Target, the CdiI immunity protein domain-containing protein from Thermosporothrix (possibly a single domain of it): MDIVLDTVCTFDKVVNQFLAEYCEIGEDLRITDDELFHEFRQYWLQVTHDDHYPALLGQFRVYLTEHGYRSSSGKHPEWYGLTLRKR

Starting minibinder: MNEFAEYYETEEERREYEEIDRLIRKVLGKGKLSERNYRIAFFSFLYLYEQGYSNDEILRRLVKALQ

This is the structural model for those sequences.
């Protein structure tokens, strides 16, 4: 479970684990950024013990965009192609 | 920069986003900030701004986090 120097775990590894374990991929799926980020922030806190990283939302959105996920426009967009797994 | 046009719906929001862009470039970015880190800073600024933090508080925290 524990990685040596897990306090320096890269953002990419944490978000990859979140997507693999907590998200479901599908063409017709969608979820609001607010809902998705809320769950990702909870996961980030659980893994890193850091509740106050100011750049977290920006890194999350940039990661999803760079990996091909698309969203609607506006302050409170929806992401297409994924949602949270039930439970 | 017009890359944020899709993120605002009113003229007042447009002005706010342009001011945020200007502050980030002035304080964080003068040739030191990659395009990727700029986008991280902008979206994070918007989030914190919505949470009620002042511009000065947001900039201070982002400078620390992104250095």
């Amino acid at each position: 479970m524990d990685i040596v120097l897990d306090t320096v775990c890269t953002f990419d590894k944490v978000v990859n684990q979140f997507l693999a374990e907590y998200c479901e991929i599908g063409e017709d799926l969608r979820i609001t950024d607010d809902e998705l980020f809320h769950e990702f922030r909870q996961y980030w806190l659980q893994v890193t013990h850091d509740d106050h990283y100011p750049a977290l939302l920006g890194q999350f959105r940039v990661y999803l965009t760079e990996h091909g996920y698309r969203s609607s426009s506006g302050k409170h967009p929806e992401w297409y192609g994924l949602t949270l797994r039930k439970r | 920069m017009n890359e944020f046009a899709e993120y605002y719906e009113t003229e007042e929001e447009r002005r706010e986003y342009e001011e945020i862009d200007r502050l980030i470039r002035k304080v964080l970015g003068k040739g030191k900030l990659s395009e990727r880190n700029y986008r991280i800073a902008f979206f994070s600024f918007l989030y914190l701004y919505e949470q009620g933090y002042s511009n000065d508080e947001i900039l201070r925290r982002l400078v620390k986090a992104l250095q």

All structures and binding outcomes reported here were computed, and none was measured.

## Candidate 1

Glycine was put in place of Arg61 and lysine in place of Leu62, in the binder's third helix. Both original residues lay against target Pro54, and Leu62 also met Ala55. With these mutations, recognition of the target was predicted to deteriorate sharply, and no reliable complex emerged. Lost nonpolar contact or a helix loosened by glycine could have been responsible. The starting sequence remained the working design.

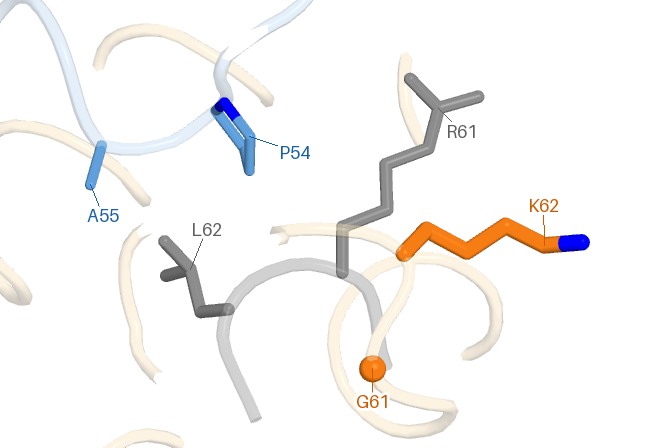
Lysine in place of Leu62 and glycine in place of Arg61 are overlaid on the earlier pose by target Pro54 and Ala55, with old side chains gray, new ones orange and target residues blue. The close-ups each come from a single predicted structure, whose polar contacts are dashed; the discussion ignores those that don't recur across predictions.

## Candidate 2

Lysine in place of Glu13 was paired with alanine in place of Ile40. Glu13, in the first helix, had formed a salt bridge with target Lys75, while Ile40, in the second, had covered target Gly58, Gln59 and Val62. Predicted affinity turned out far lower, and the binder could not be placed with confidence. Charge repulsion and lost hydrophobic bulk were both plausible causes. Neither mutation was kept.

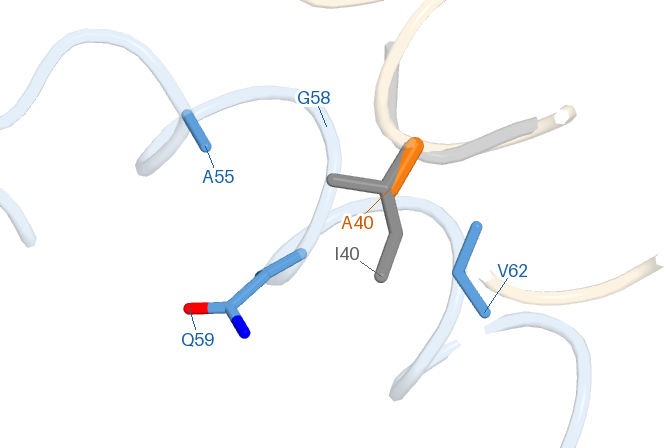
Alanine in place of Ile40 is overlaid on the earlier pose near target Gly58, Gln59 and Val62.

## Candidate 3

The only mutation was leucine in place of Ala65, a third-helix residue resting against target Tyr53 and Pro54. The variant's modelled engagement with the target faded, and it was dropped. Its bound arrangement was uncertain, but the result suggested that a site fitting a methyl group had little room for leucine.

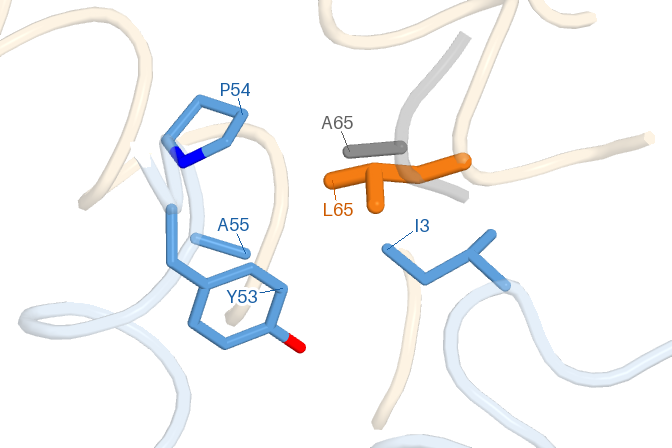
Leucine in place of Ala65 is shown with target Ile3, Tyr53, Pro54 and Ala55.

## Candidate 4

This candidate had serine in place of Tyr7 and isoleucine in place of Ser44. Tyr7, in a loop, had grazed target Gly74 and Lys75. Ser44, in the second helix, had hydrogen-bonded to the backbone of target Ala55 and Gly58. The variant was predicted to be a much weaker binder than the working design and was discarded. No dependable pose was found. Isoleucine's bulk and lack of a hydroxyl offered a likely explanation, although the loop mutation may have contributed.

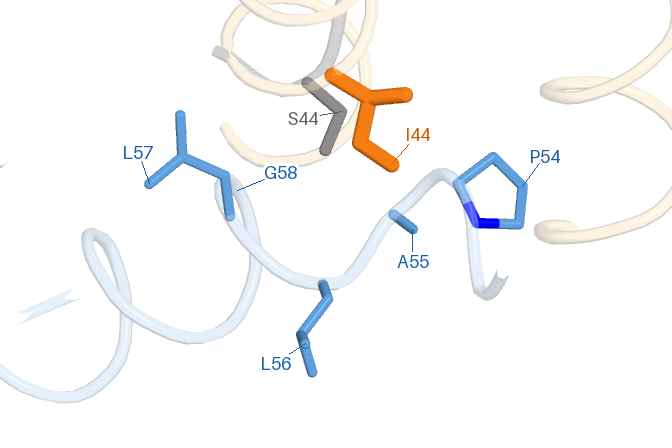
Isoleucine in place of Ser44 is overlaid on the earlier pose beside target Pro54 through Gly58.

## Candidate 5

Leucine in place of Phe43 and isoleucine in place of Tyr47 altered the second helix. Phe43 had contacted target Arg61 and Val62, and Tyr47 had contacted target Phe37 and Leu57. In the prediction, the pair greatly weakened binding and left the complex unresolved. The smaller aliphatic groups probably could not replace the reach and flat faces of the rings, of which either or both may have mattered. The pair was rejected.

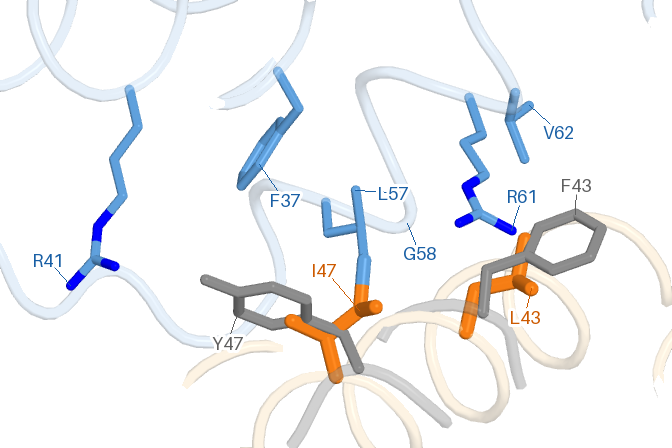
Leucine in place of Phe43 and isoleucine in place of Tyr47 appear with target Phe37, Leu57, Arg61 and Val62.

## Candidate 6

Serine was put in place of Glu6, a loop residue in marginal contact with target Ser73 and Gly74, and phenylalanine in place of Tyr17, a first-helix residue lying against target Lys75. With both made, recognition was predicted to improve. Ser6 formed a backbone-to-backbone hydrogen bond with target Gly74, and Phe17 retained the Lys75 contact. A smaller residue may have let the loop settle closer, though neither mutation was tested alone. This candidate became the working design.

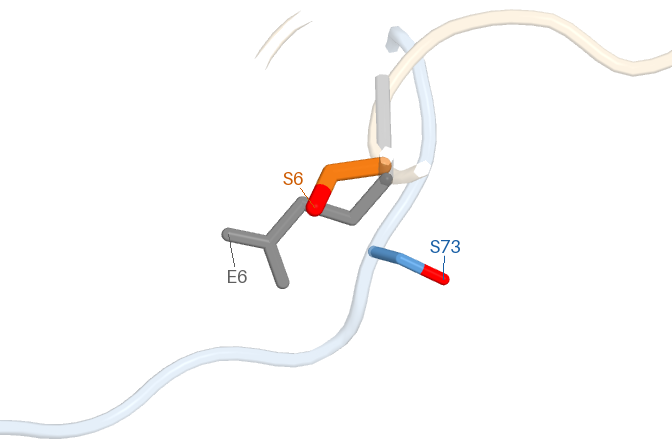
Serine in place of Glu6 is shown beside target Ser73.

## Candidate 7

Alanine in place of Ile40 was combined with glutamine in place of Leu46, both in the second helix. Ile40 had covered target Gly58, Gln59 and Val62, whereas Leu46 had no persistent target contact. Computed affinity came out far lower, with no trustworthy pose, and the pair was dropped. The parallel with candidate 2 pointed to lost packing at position 40, but glutamine could also have disturbed the binder's fold.

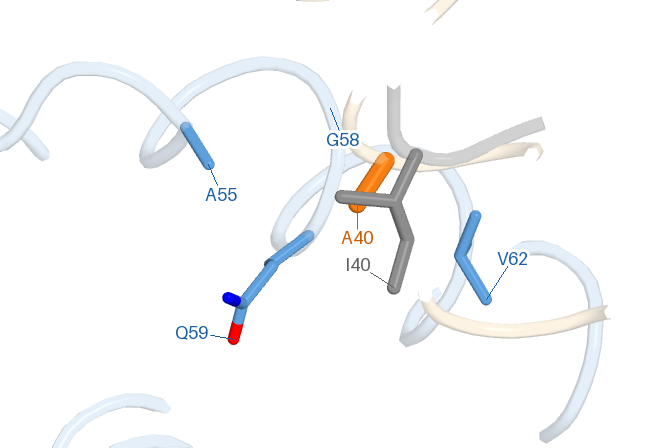
Alanine in place of Ile40 appears with target Ala55, Gly58, Gln59 and Val62.

## Candidate 8

Phenylalanine in place of Leu28, in the first helix, accompanied aspartate in place of Asn55, in the third. Neither original residue had touched the target consistently. The variant's predicted engagement intensified, and it became the working design. The new residues also lacked steady contacts, but the binder's loop changed its hold: Tyr7 exchanged packing against target Gly74 for a hydrogen bond between their backbones, and Glu9 came to rest against target Ser73 and Gly74. An indirect effect through the fold was possible, but the contacts did not establish one.

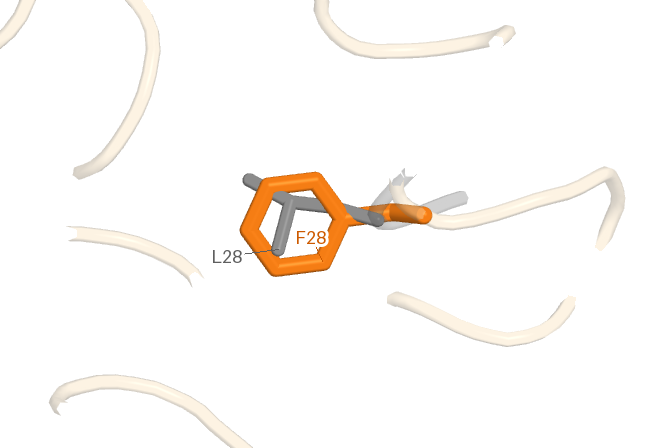
Phenylalanine in place of Leu28 is shown with no target residue near enough to draw.

## Candidate 9

Serine was put in place of Asn2, a loop residue without lasting target contact, and asparagine in place of Ser44, which had bonded to the backbone of target Ala55 and Gly58. The variant was modelled as a far weaker binder than the working design and was not kept. Asn44 bonded to the backbone of target Leu57 and Gly58, and binder Leu46 reached target Lys75. However, binder Leu48 and Arg61 left target Pro54, and binder Glu50 lost its hydrogen bond to target His76. The larger residue at position 44 probably displaced its neighbours.

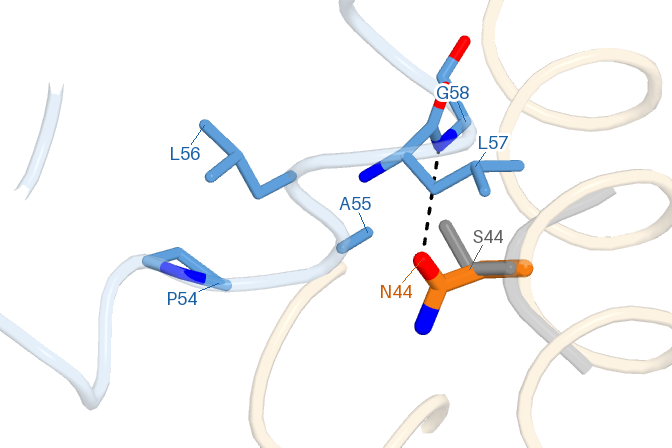
Asparagine in place of Ser44 is shown beside target Pro54 through Gly58.

## Candidate 10

Glutamate in place of Phe17 was paired with histidine in place of Leu62. Phe17 had lain against target Lys75, and Leu62 against target Pro54 and Ala55. These mutations greatly weakened predicted binding and were discarded. No reliable pose was available to explain this, but both replaced nonpolar surface with polar groups, and any attraction between glutamate and Lys75 apparently did not compensate.

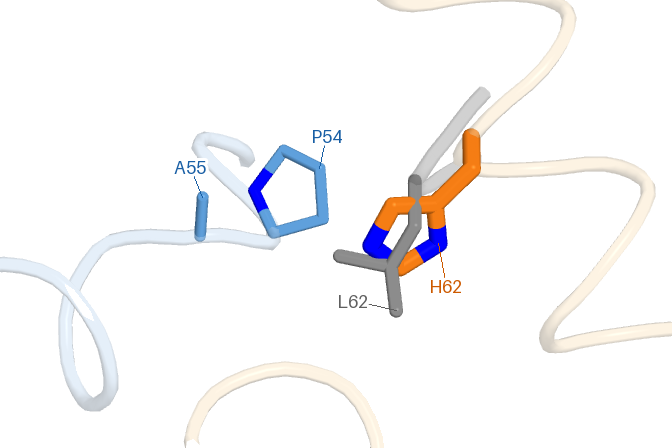
Histidine in place of Leu62 is overlaid on the earlier pose by target Pro54 and Ala55.

## Candidate 11

This candidate carried aspartate in place of Glu13 and threonine in place of Ser44. In the working design, Glu13 had hydrogen-bonded to the target backbone at Lys75, and Ser44 at Ala55 and Gly58. With these changes, recognition was expected to deteriorate severely. Asp13 formed a salt bridge with Lys75, while Thr44 kept the bond to Gly58 but not to Ala55. Binder Phe43 gained contact with target Val62, but binder Leu48 and Leu62 lost target Pro54, and binder Glu9 no longer lay against target Ser73. Threonine's extra methyl group may have crowded the site, or aspartate may have been too short. Neither was retained.

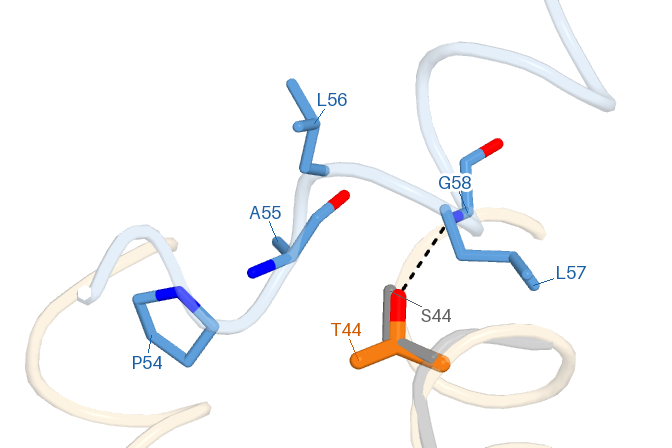
Threonine in place of Ser44 appears with target Pro54 through Gly58.

## Candidate 12

Phenylalanine in place of Tyr47 removed the hydroxyl from the ring that had met target Phe37 and Leu57. Predicted affinity turned out lower, so tyrosine stayed. Phe47 preserved those contacts and also touched target Arg41. The hydroxyl therefore appeared useful, although the contacts did not show why.

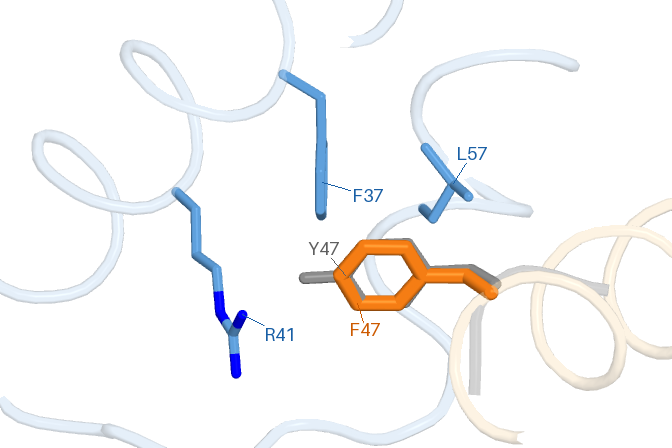
Phenylalanine in place of Tyr47 is shown with target Phe37, Arg41 and Leu57.

## Candidate 13

Asparagine was put in place of Glu13, which had bonded to the backbone of target Lys75, and histidine in place of Ile40, which had covered target Gly58, Gln59 and Val62. Modelled engagement faded markedly, leaving no well-defined complex. A flat, polar ring probably suited that patch less than isoleucine did, and asparagine may have fallen short of Lys75. The working design was unchanged.

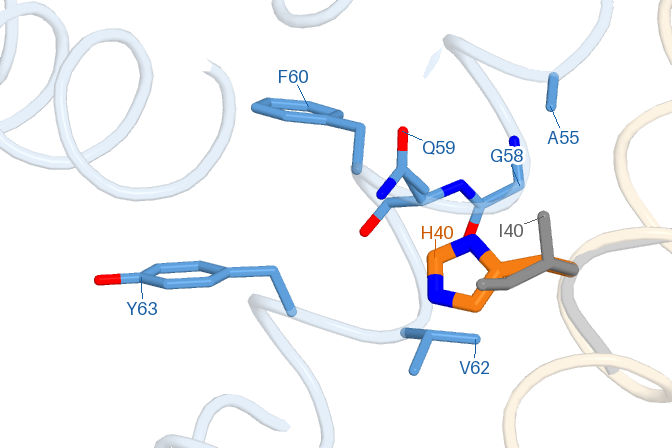
Histidine in place of Ile40 is overlaid on the earlier pose near target Gly58, Gln59 and Val62.

## Candidate 14

Isoleucine in place of Glu9 accompanied glutamate in place of Leu66. Glu9, in the loop, had hydrogen-bonded to target Ser73 and touched Gly74, while Leu66, in the third helix, had only brushed target Ala55. The variant was predicted to bind far more weakly than the working design and was dropped. Ile9 touched Ser73 without a hydrogen bond, and Glu66 made no stable contact. Binder Tyr7 lost its bond to Gly74, and binder Leu62 and Ala65 lost target Ala55 and Pro54, respectively. Both regions seemed to loosen, despite new contacts from binder Phe17 to Gly74 and binder Leu46 to target Lys75.

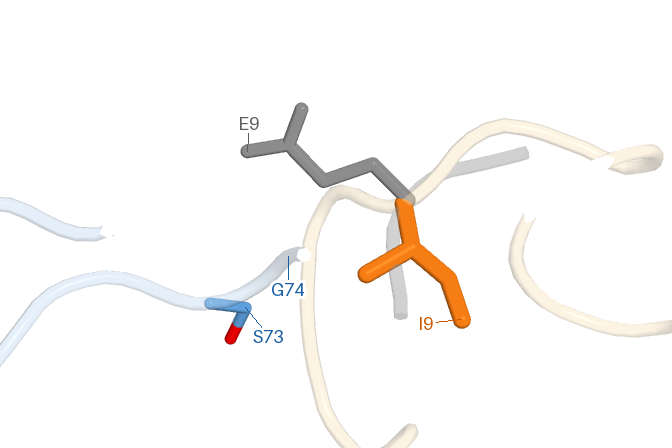
Isoleucine in place of Glu9 appears with target Ser73 and Gly74.

## Candidate 15

Asparagine in place of Tyr7 was combined with glutamine in place of Ile40. Tyr7 had shared a backbone hydrogen bond with target Gly74, and Ile40 had sat over target Gly58, Gln59 and Val62. The pair greatly weakened computed binding, gave no credible pose and was rejected. This again fitted a preference for a branched hydrophobic residue at position 40, without excluding an effect from the loop.

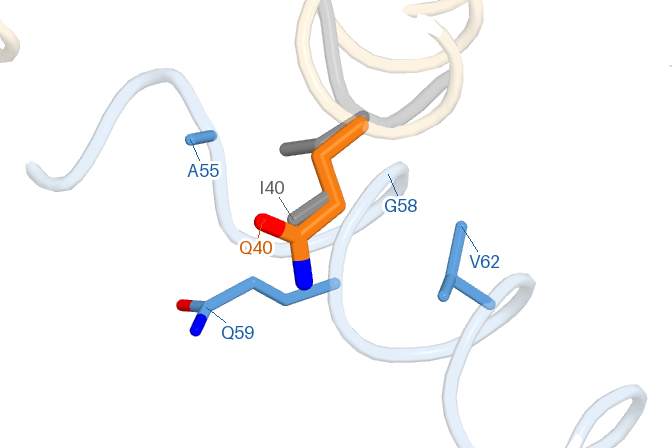
Glutamine in place of Ile40 is overlaid on the earlier pose near target Gly58, Gln59 and Val62.

## Candidate 16

The single mutation was phenylalanine in place of Arg39, a second-helix residue that had skimmed target Val62. With it, recognition was predicted to improve, and the candidate became the working design. Phe39 met Val62 just as lightly, so direct contact did not explain the gain. An uncharged ring may have better suited the edge of this nonpolar patch or steadied the binder itself.

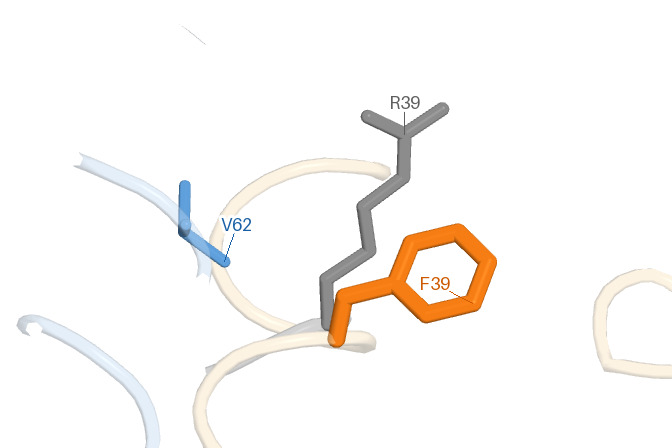
Phenylalanine in place of Arg39 is shown beside target Val62.

## Candidate 17

Alanine was put in place of Glu13 and phenylalanine in place of Leu62. Glu13 had touched target Gly74 and bonded to the Lys75 backbone, and Leu62 had met target Pro54 and Ala55. Modelled affinity came out far lower, and the binder's position was uncertain. Alanine's side chain could not supply the hydrogen bond, and phenylalanine, though hydrophobic, may have been too bulky. Neither was carried forward.

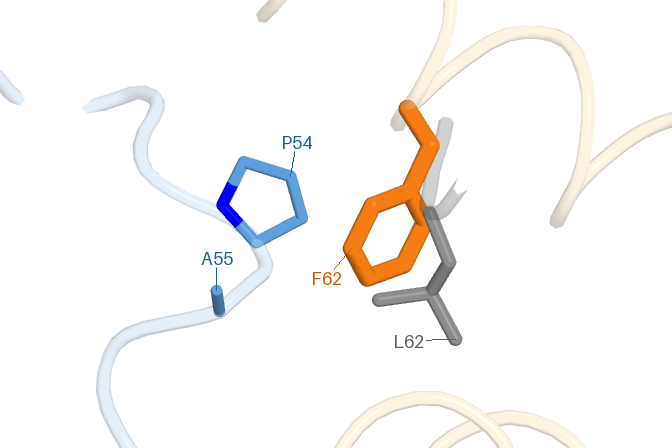
Phenylalanine in place of Leu62 appears with target Pro54 and Ala55.

## Candidate 18

Arginine in place of Glu9 was paired with methionine in place of Leu48. Glu9 had engaged target Ser73 and Gly74, and Leu48, in the second helix, had rested on target Pro54. The variant was predicted to be a weaker binder than the working design and was not kept. Arg9 hydrogen-bonded to Ser73, including its backbone, but lacked glutamate's packing. Met48 still touched Pro54, yet binder Leu62 lost target Pro54 and Ala55. The lost packing probably outweighed the added hydrogen bonding.

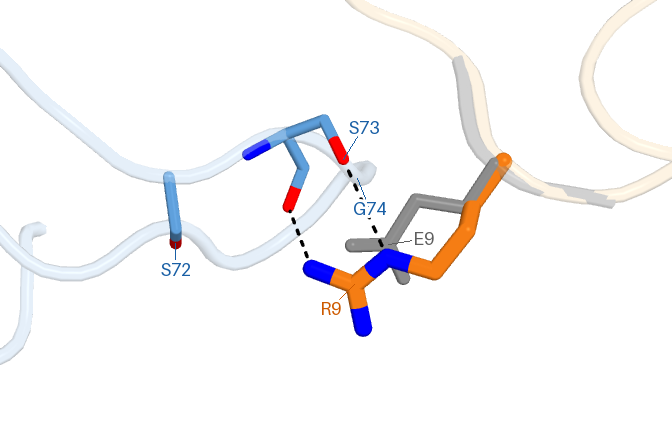
Arginine in place of Glu9 is shown with target Ser72, Ser73 and Gly74.

## Final design and target preferences

The best design overall was candidate 16: MNEFASYYETEEERREFEEIDRLIRKVFGKGKLSERNYFIAFFSFLYLYEQGYSDDEILRRLVKALQ

It carried serine in place of Glu6, aspartate in place of Asn55, and phenylalanine in place of Tyr17, Leu28 and Arg39. Its predicted binding was far better than the starting design's, and its interface was modelled with confidence.

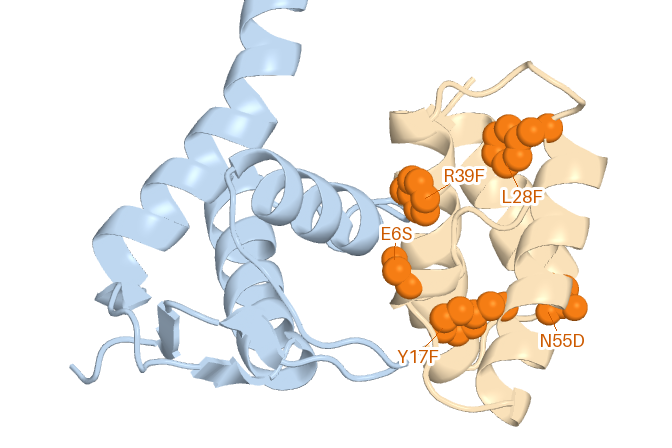
The final complex is shown with the target pale blue, the binder pale orange and side chains that differ from the start as orange spheres.

The predictions favored preserving the centre of the interface and making changes at its margins or beyond. Along the target's helical surface, they favored branched, hydrophobic Ile40 and aromatic Phe43 and Tyr47 in the binder, the last with its hydroxyl. Phe39 was preferred at the edge, and binder Arg36, never varied, formed a salt bridge with target Glu66. Binder position 44 appeared to need a very small hydrogen-bond donor, as every candidate with something larger than serine fared far worse. Around target Pro54 and Ala55, the favored binder residues were Leu48, Arg61, Leu62 and a small Ala65.

At the target loop from Ser73 to His76, the favored design offered a backbone hydrogen bond from Tyr7, a ring at position 17 and glutamates at positions 9, 13, 16 and 50, the last two salt-bridged to target Lys75. Most of these preferences were inferred from paired mutations, and only positions 39, 47 and 65 were tested alone. Within that limit, the predictions argued against enlarging binder positions 44 or 65, placing small or polar residues at 40, placing polar or aromatic residues at 62, and giving up the glutamates at 9 and 13.